# Fitting a helical minibinder to a mixed greasy and charged site on a Parcubacteria peptidase-domain protein

The chemical problem at this site is that hydrophobic side chains on strands and loops sit among aspartates, glutamates and lysines. A binder has to cover nonpolar surface without stripping water from charged groups and leaving them unpartnered. The target is a peptidase S24/S26A/S26B/S26C domain-containing protein from the Parcubacteria group, and the binder has 72 residues.

Target sequence: MNTTQEKLLKLAEIRDLGKLSYWEIARLIGVKNAQTVKHHLEQLDKKGLIKLNKKEGIVELIKRGLSKGAGIISIPILGSADCGPAMKLAEDEYVQGHIRVSSTLVSYREGMFAIQTDGYSMNNARIGKLKKSVEPGDYVIVDGTKKIPENGDYVLSIIDGLANIKKFYLDEDNQQIVLASESTKNYPPIHIGMDEIDTYVVSGQVIDVIKKPKI

Starting binder: MSKEKKEFIKIKKEAVKLLKKINKLFKRLGQSFDVKVYRRIVMIIIGGSKEGLKKVLKFLKKLVKELEKKLK

Here is the predicted structure of the unmutated complex.
């Protein structure tokens, strides 16, 4: 996919291109003429990456979740998880944007999503094949289809509507779930007794970490 | 909140109530859950499908009745 087509897709994520003239789009992406925009939008429509209907002013991104091909995959960002005292809800399915990653770094699976992290409670974690830790601003990749954890799994949990990322253990002897931090700092484990288990949801298994870009 | 999500929460709450009751019955009988059965039930409650959760609920209801008969 060429650079102009990438700019058009980026712009379509934040603007309704169907409400903009080709001239306005050309100006926004820095190309000289509207015919170039028209040509590339038609190519994107041909590729099945957008739905183009000039008669109705429609330029819509075709959202198929993660797509296979071209060496780049797009993973939706569904919110943030805080491992510190400030917790944010991750129940809303509102997509906040996308992370683009090489398909050689992340294997595509339907139901994957990303959560941007904050806090230090998992900065000594060993997630995925490369045994990555989580630092503030990193993204974790979650497999939302894997909601039944095994002991030692890294999980995205919701407790009373608040999201966290911890290492999961079922402590059968004491009939409790233990969510453990792996940190250079002391974070006490979260204990969930059987009398509180109805407030607890596993949203998915954390399978990888995408480190934030360094400035 | 969706109707499906509300039903899911309701079934989870009922399953937890039944687990509490079973624990009390087990204590009176000097019994406990088999470890494998307990693990399976918990895992389905926290992350199982709606269908799996309904099956767990049915199992727990049967278990309560069985344990109550043993106390008579």
């Amino acid at each position: 996919m060429n650079t102009t087509q990438e700019k058009l897709l980026k712009l379509a994520e934040i603007r309704d291109l169907g409400k903009l003239s080709y001239w306005e789009i050309a100006r926004l992406i820095g190309v000289k003429n509207a015919q170039t925009v028209k040509h590339h939008l038609e190519q994107l429509d041909k590729k099945g990456l957008i739905k183009l209907n000039k008669k109705e002013g429609i330029v819509e991104l075709i959202k198929r979740g993660l797509s296979k091909g071209a060496g780049i995959i797009s993973i939706p960002i569904l919110g943030s998880a805080d491992c510190g005292p400030a917790m944010k809800l991750a129940e809303d399915e509102y997509v906040q944007g996308h992370i683009r990653v090489s398909s050689t770094l992340v294997s595509y699976r339907e139901g994957m999503f990303a959560i941007q992290t904050d806090g230090y409670s998992m900065n000594n974690a060993r997630i995925g094949k490369l045994k990555k830790s989580v630092e503030p601003g990193d993204y974790v990749i979650v497999d939302g289809t894997k909601k039944i954890p095994e002991n030692g799994d890294y999980v995205l949990s919701i407790i009373d509507g608040l999201a966290n990322i911890k290492k999961f253990y079922l402590d059968e002897d004491n009939q409790q779930i233990v969510l453990a931090s792996e940190s250079t700092k002391n974070y006490p484990p979260i204990h969930i007794g059987m009398d509180e288990i109805d407030t607890y949801v596993v949203s998915g298994q954390v399978i990888d970490v995408i480190k934030k870009p360094k400035i | 909140m969706s109707k499906e999500k509300k039903e899911f929460i309701k079934i989870k709450k009922e399953a937890v109530k039944l687990l509490k009751k079973i624990n009390k019955l087990f204590k009176r009988l000097g019994q406990s859950f088999d470890v494998k059965v307990y693990r399976r039930i918990v895992m389905i409650i926290i992350g199982g499908s709606k269908e799996g959760l309904k099956k767990v609920l049915k199992f727990l209801k049967k278990l309560v009745k069985e344990l109550e008969k043993k106390l008579k």

Every structure and effect on binding here is a computer prediction, not a measurement. Each variant is compared with the template, meaning the best design so far. The first template is the starting binder, which the model cannot place reliably on the target.

## The two binder helices

K5M, early in helix 1, leaves the score essentially unchanged. Methionine removes a charge and offers a flexible nonpolar chain, but the binder's placement is as uncertain as before. Lysine stays.

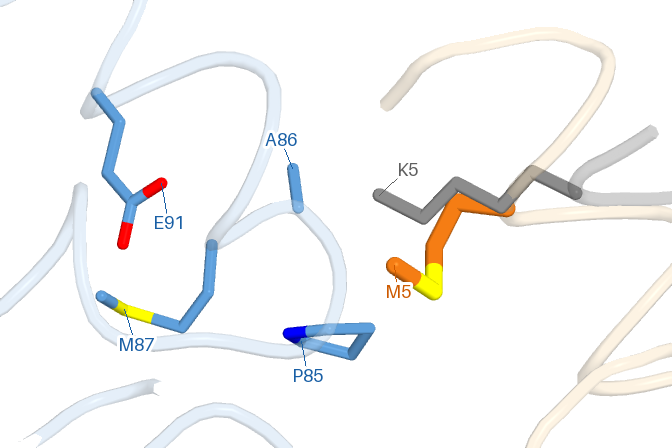
K5M near target P85, A86, M87 and E91, with the old side chain in gray, the new one in orange and target residues in blue. Only one of the repeated predictions is pictured each time, with dashes for its possible hydrogen bonds; the discussion ignores those that don't recur across predictions.

V16W, further along helix 1, is predicted to impair binding. Neither version docks convincingly, so no contact explains the drop. The large indole may simply be hard to accommodate, and valine is kept.

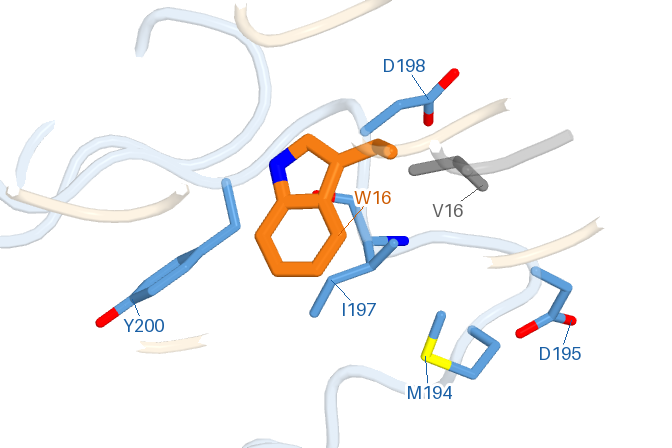
V16W with target M194, D195, I197, D198 and Y200.

I45Q, in helix 2, is inferior by the score. The pose is unresolved on both sides of the comparison. Exchanging a branched hydrocarbon for an amide could cost nonpolar surface needed for folding or docking, but that is only an inference.

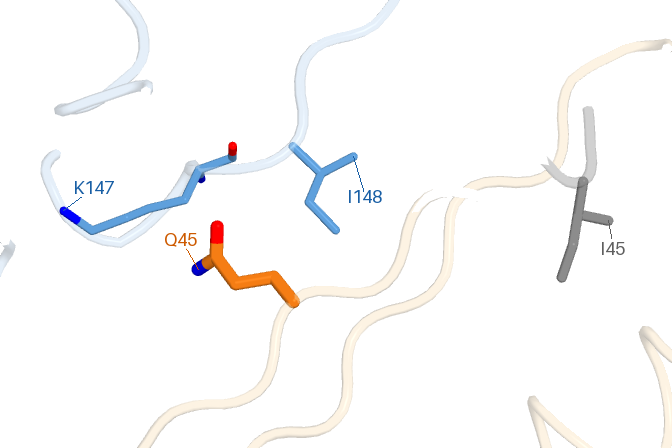
I45Q near target K147 and I148, with the old binder laid onto the new pose.

K20H, back in helix 1, makes no real difference to predicted binding. A mostly neutral, polar ring replaces the long cationic chain without settling the binder anywhere, so the template stands.

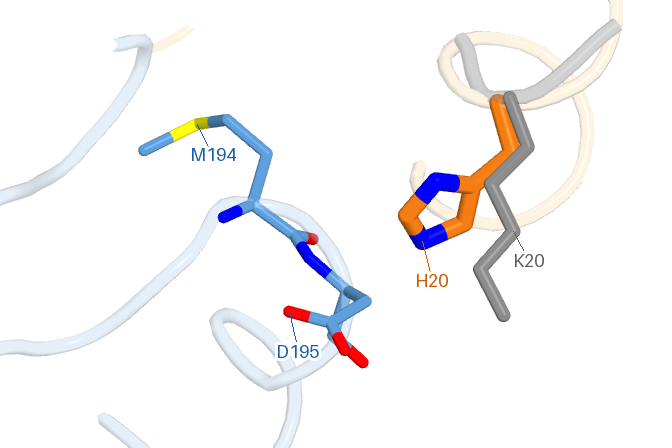
K20H beside target M194 and D195.

With K20N, the modelled interface deteriorates. There is still no dependable pose to interpret. Asparagine is short, polar and a poor helix former, any of which might count against it, and it is dropped.

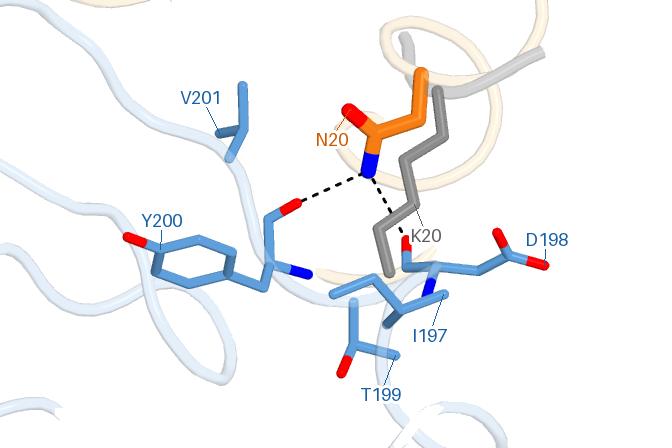
K20N near target I197, D198, T199, Y200 and V201, with the old binder laid onto the new pose.

K5S scores about level with the template. The small serine grazes target P85 and A86, a contact apparently too slight to matter. Neither replacement at position 5 improves on lysine.

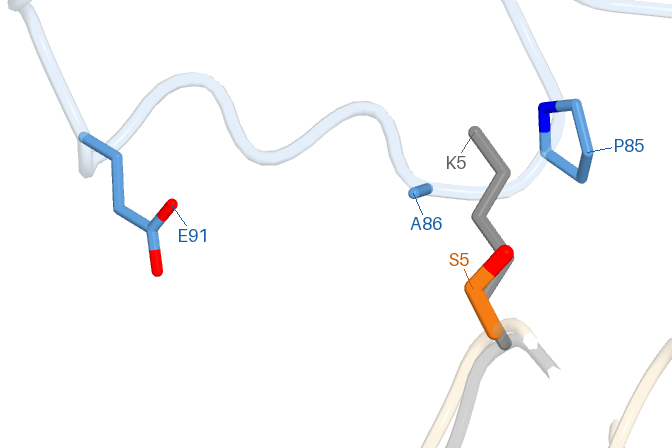
K5S with target P85, A86 and E91.

K20M is predicted to improve binding. Where the lysine version had no settled placement, M20 now rests against target M194 and D195. Methionine has roughly the reach of lysine but no charge, which plausibly suits contact with another methionine. Since histidine and asparagine do not help, nonpolar length seems to matter more than charge removal alone. K20M enters the template.

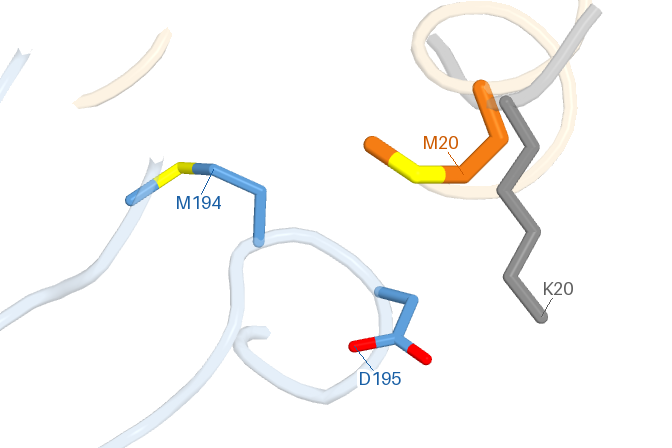
K20M against target M194 and D195.

## Helix 2 and the surface around target F168 and E172

M43L is superior by the score. Binder M43 lies against target I148, P149, F168 and L170. Leucine keeps the first three but gives up L170, and binder I46 loses touch with P149. The contact changes therefore do not explain the gain, though a more compact, less flexible side chain may fit this hydrophobic patch better. L43 is carried forward.

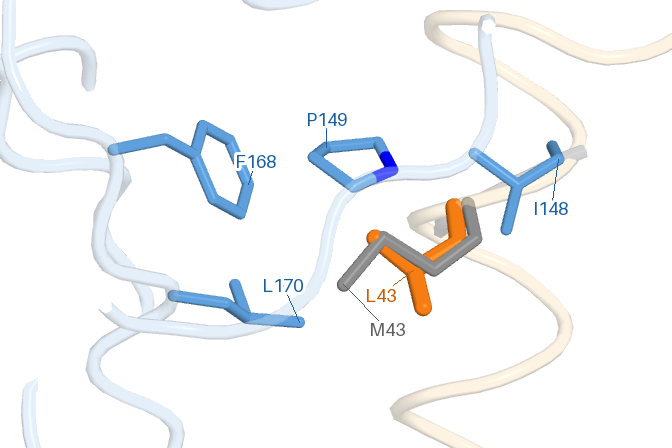
M43L with target I148, P149, F168 and L170.

M20K/L43E is predicted to impair binding severely. The template's M20 contacts with target M194 and D195, and its L43 contacts with I148, P149 and F168, give way to an uncertain pose. Undoing K20M probably hurts, and a carboxylate would be costly to bury in the nonpolar patch, but the two effects cannot be separated. Both mutations are discarded.

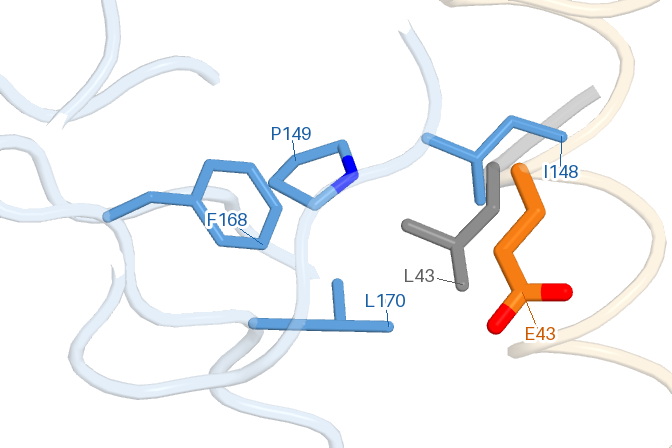
L43E, one mutation of the pair, with target I148, P149, F168 and L170.

R39P/L43Q is also far inferior by the score. In the template, binder R39 forms a salt bridge with target E172, hydrogen-bonds to N151 and leans on L170. The variant no longer docks reliably. Proline cannot supply those polar interactions and may distort helix 2, while glutamine brings an amide to the greasy patch that L43 covers. Either could be responsible, and neither is kept.

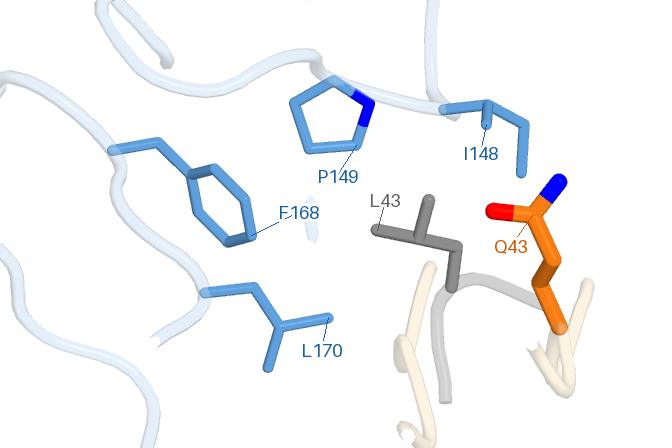
L43Q with target I148, P149, F168 and L170, the variant laid onto the earlier design's pose.

Y38N makes the modelled interface deteriorate sharply. The binder's tyrosine lies against target E172 and M194, and with asparagine the whole placement becomes doubtful. A short amide is presumably a poor substitute for a broad ring spanning those residues.

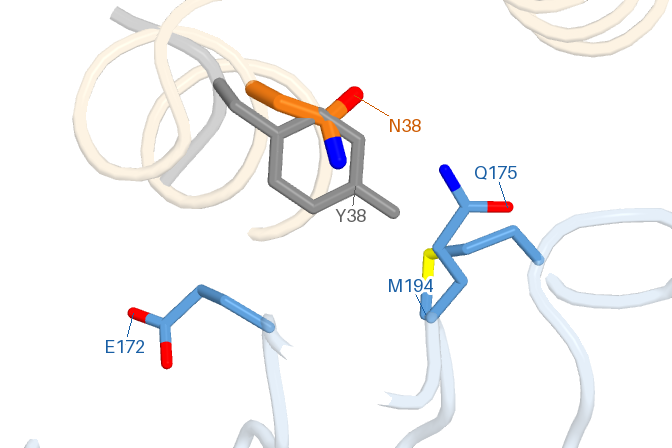
Y38N with target E172, Q175 and M194, the variant laid onto the earlier design's pose.

Y38A is predicted to impair binding too, though less drastically. Alanine makes no consistent contact with the target, and neighboring binder R39 loses its hydrogen bond to N151. Binder I46 regains P149, which does not compensate. The ring may help hold this part of the helix in position, so tyrosine stays.

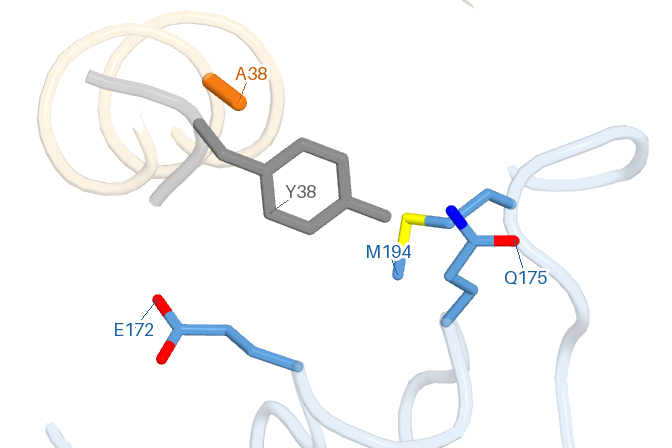
Y38A with target E172, Q175 and M194.

With Y38F, the modelled interface improves. Phenylalanine preserves the contacts with target E172 and M194 and adds Q175. Taken together, the substitutions at 38 suggest that the ring does the useful work, while the hydroxyl is dispensable and perhaps costly to desolvate. F38 joins the template.

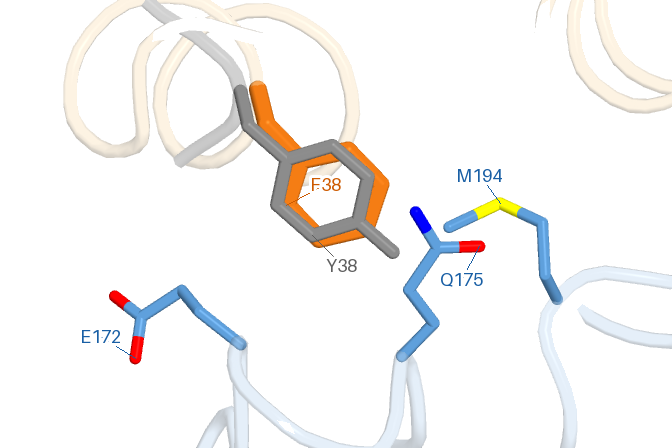
Y38F against target E172, Q175 and M194.

N23T/I46Y, with one mutation in each helix, is far inferior by the score. In the template, binder N23 hydrogen-bonds to target Q175. Binder I46 nestles among F168, I177, I197, Y200 and V202, and its backbone hydrogen-bonds to that of V202. The variant has no trustworthy pose. Tyrosine may overfill that hydrophobic cluster and threonine may fall short of Q175, but neither is tested alone, and the template is unchanged.

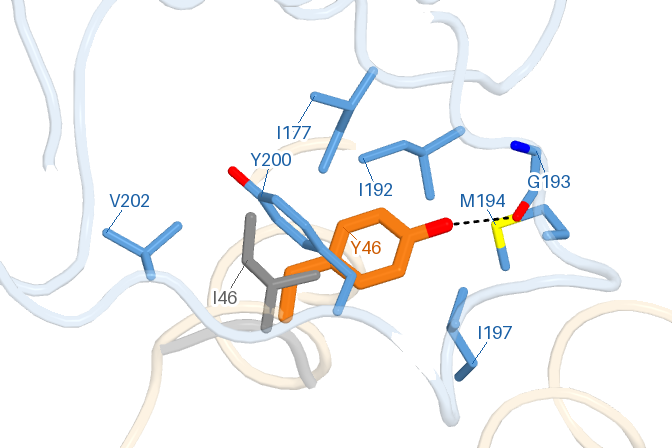
I46Y with target I177, I192, G193, M194, I197, Y200 and V202.

F38A/R39K is predicted to impair binding greatly. A38 loses the ring's contacts with target E172, Q175 and M194. K39 retains the E172 salt bridge and the L170 contact, but not the hydrogen bond to N151. Elsewhere, binder L19 leaves M194, N23 loses its bond to Q175 and V35 leaves E172, while V42 picks up I197 and I46 picks up P149.

That pattern suggests a shifted binder. The earlier Y38A also loses the N151 bond with arginine still present, so lysine cannot be singled out as the cause. F38 and R39 both stay.

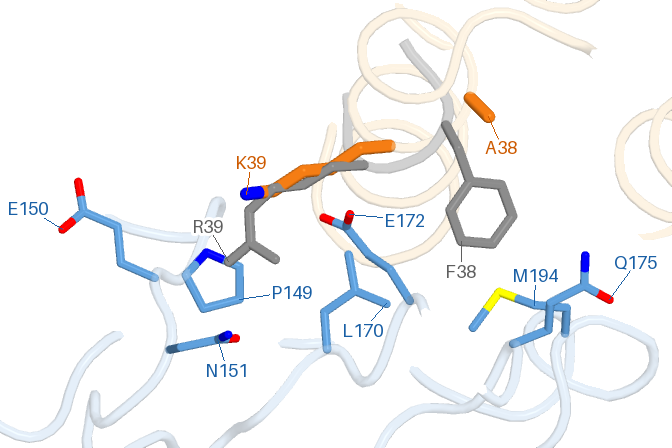
F38A/R39K with target P149, E150, N151, L170, E172, Q175 and M194.

## Helix 1 and the surface around target D198 and Q175

K12R/V16P is superior by the score. R12 keeps the lysine's hydrogen bond to the backbone of target Y200 but no longer lies against D198. P16 meets D195, I197 and D198, just as valine does. Binder K13 also eases away from D198, and V42 gains contact with I177.

These changes do not clearly explain the improvement. Proline usually strains a helix, so a subtle adjustment of helix 1 is conceivable, but the benefit could equally come from arginine. The pair goes into the template together.

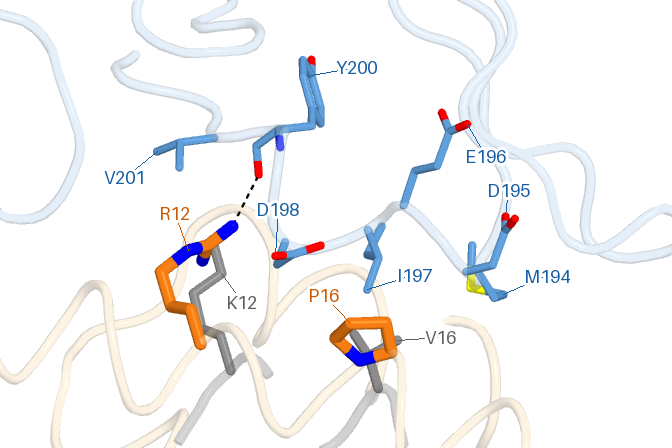
K12R/V16P with target M194, D195, E196, I197, D198, Y200 and V201.

K13Q has no appreciable effect on predicted binding. Lysine and glutamine each only brush target D198, so the positive charge seems to contribute little despite the nearby acid. K13 is retained.

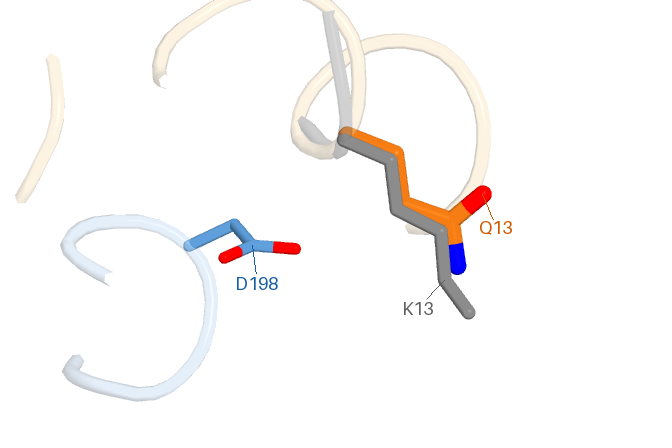
K13Q beside target D198.

With N23M, the modelled interface deteriorates badly. The asparagine's hydrogen bond to target Q175 is replaced by a glancing contact. Binder P16 also loses D195 and D198, and L19 loses M194, although K13 settles against D198 again. Methionine is a poor hydrogen-bonding partner, and its extra length may push helix 1 out of place. The side chain that suits position 20 thus does not suit a position one turn away, and N23 stays.

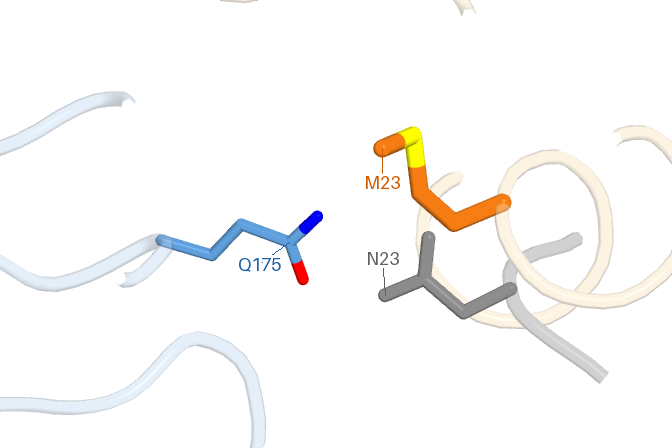
N23M beside target Q175.

## What this target wants from a binder

The best design overall carries K12R/V16P/K20M/Y38F/M43L. It is far superior to the starting binder by the score, and its interface is predicted with confidence.

Final binder: MSKEKKEFIKIRKEAPKLLMKINKLFKRLGQSFDVKVFRRIVLIIIGGSKEGLKKVLKFLKKLVKELEKKLK

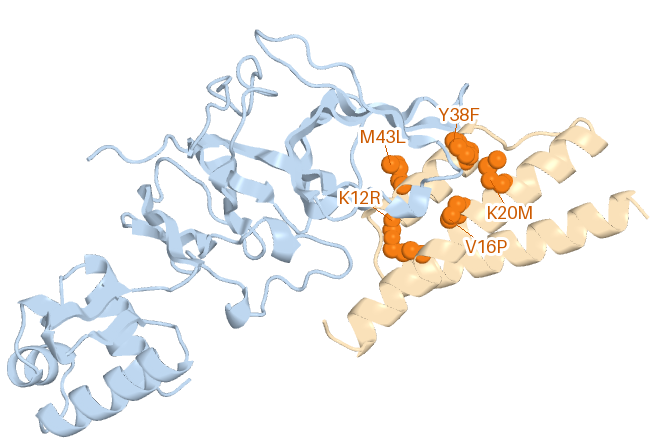
The final complex, with the target in pale blue, the binder in pale orange and side chains that differ from the start as orange spheres.

The predictions favor a nonpolar face on binder helix 2. Leucine at 43 covers target I148, P149 and F168, while V42, I45 and I46 meet the surface formed by F168, L170, I177, M194, I197, Y200 and V202. Target M194 is a shared contact for both helices, and the clearest preferences around it are a long nonpolar side chain at binder position 20 and an aromatic ring at 38, with phenylalanine ahead of tyrosine.

The favored design also gives polar groups specific partners. Binder N23 bonds to target Q175, R39 to E172 and N151, R12 to the Y200 backbone, and E4 pairs with K88. Of these, only N23 is tested on its own, and R12 and P16 are supported only as a pair. Positions 5 and 13 appear tolerant of the few substitutions tried.

The predictions argue against small residues at 38, methionine at 23, asparagine at 20 and, with less structural evidence, tryptophan at 16 or glutamine at 45. Polar or charged residues at 43, proline at 39 and tyrosine at 46 are also suspect, though each is seen only alongside another mutation.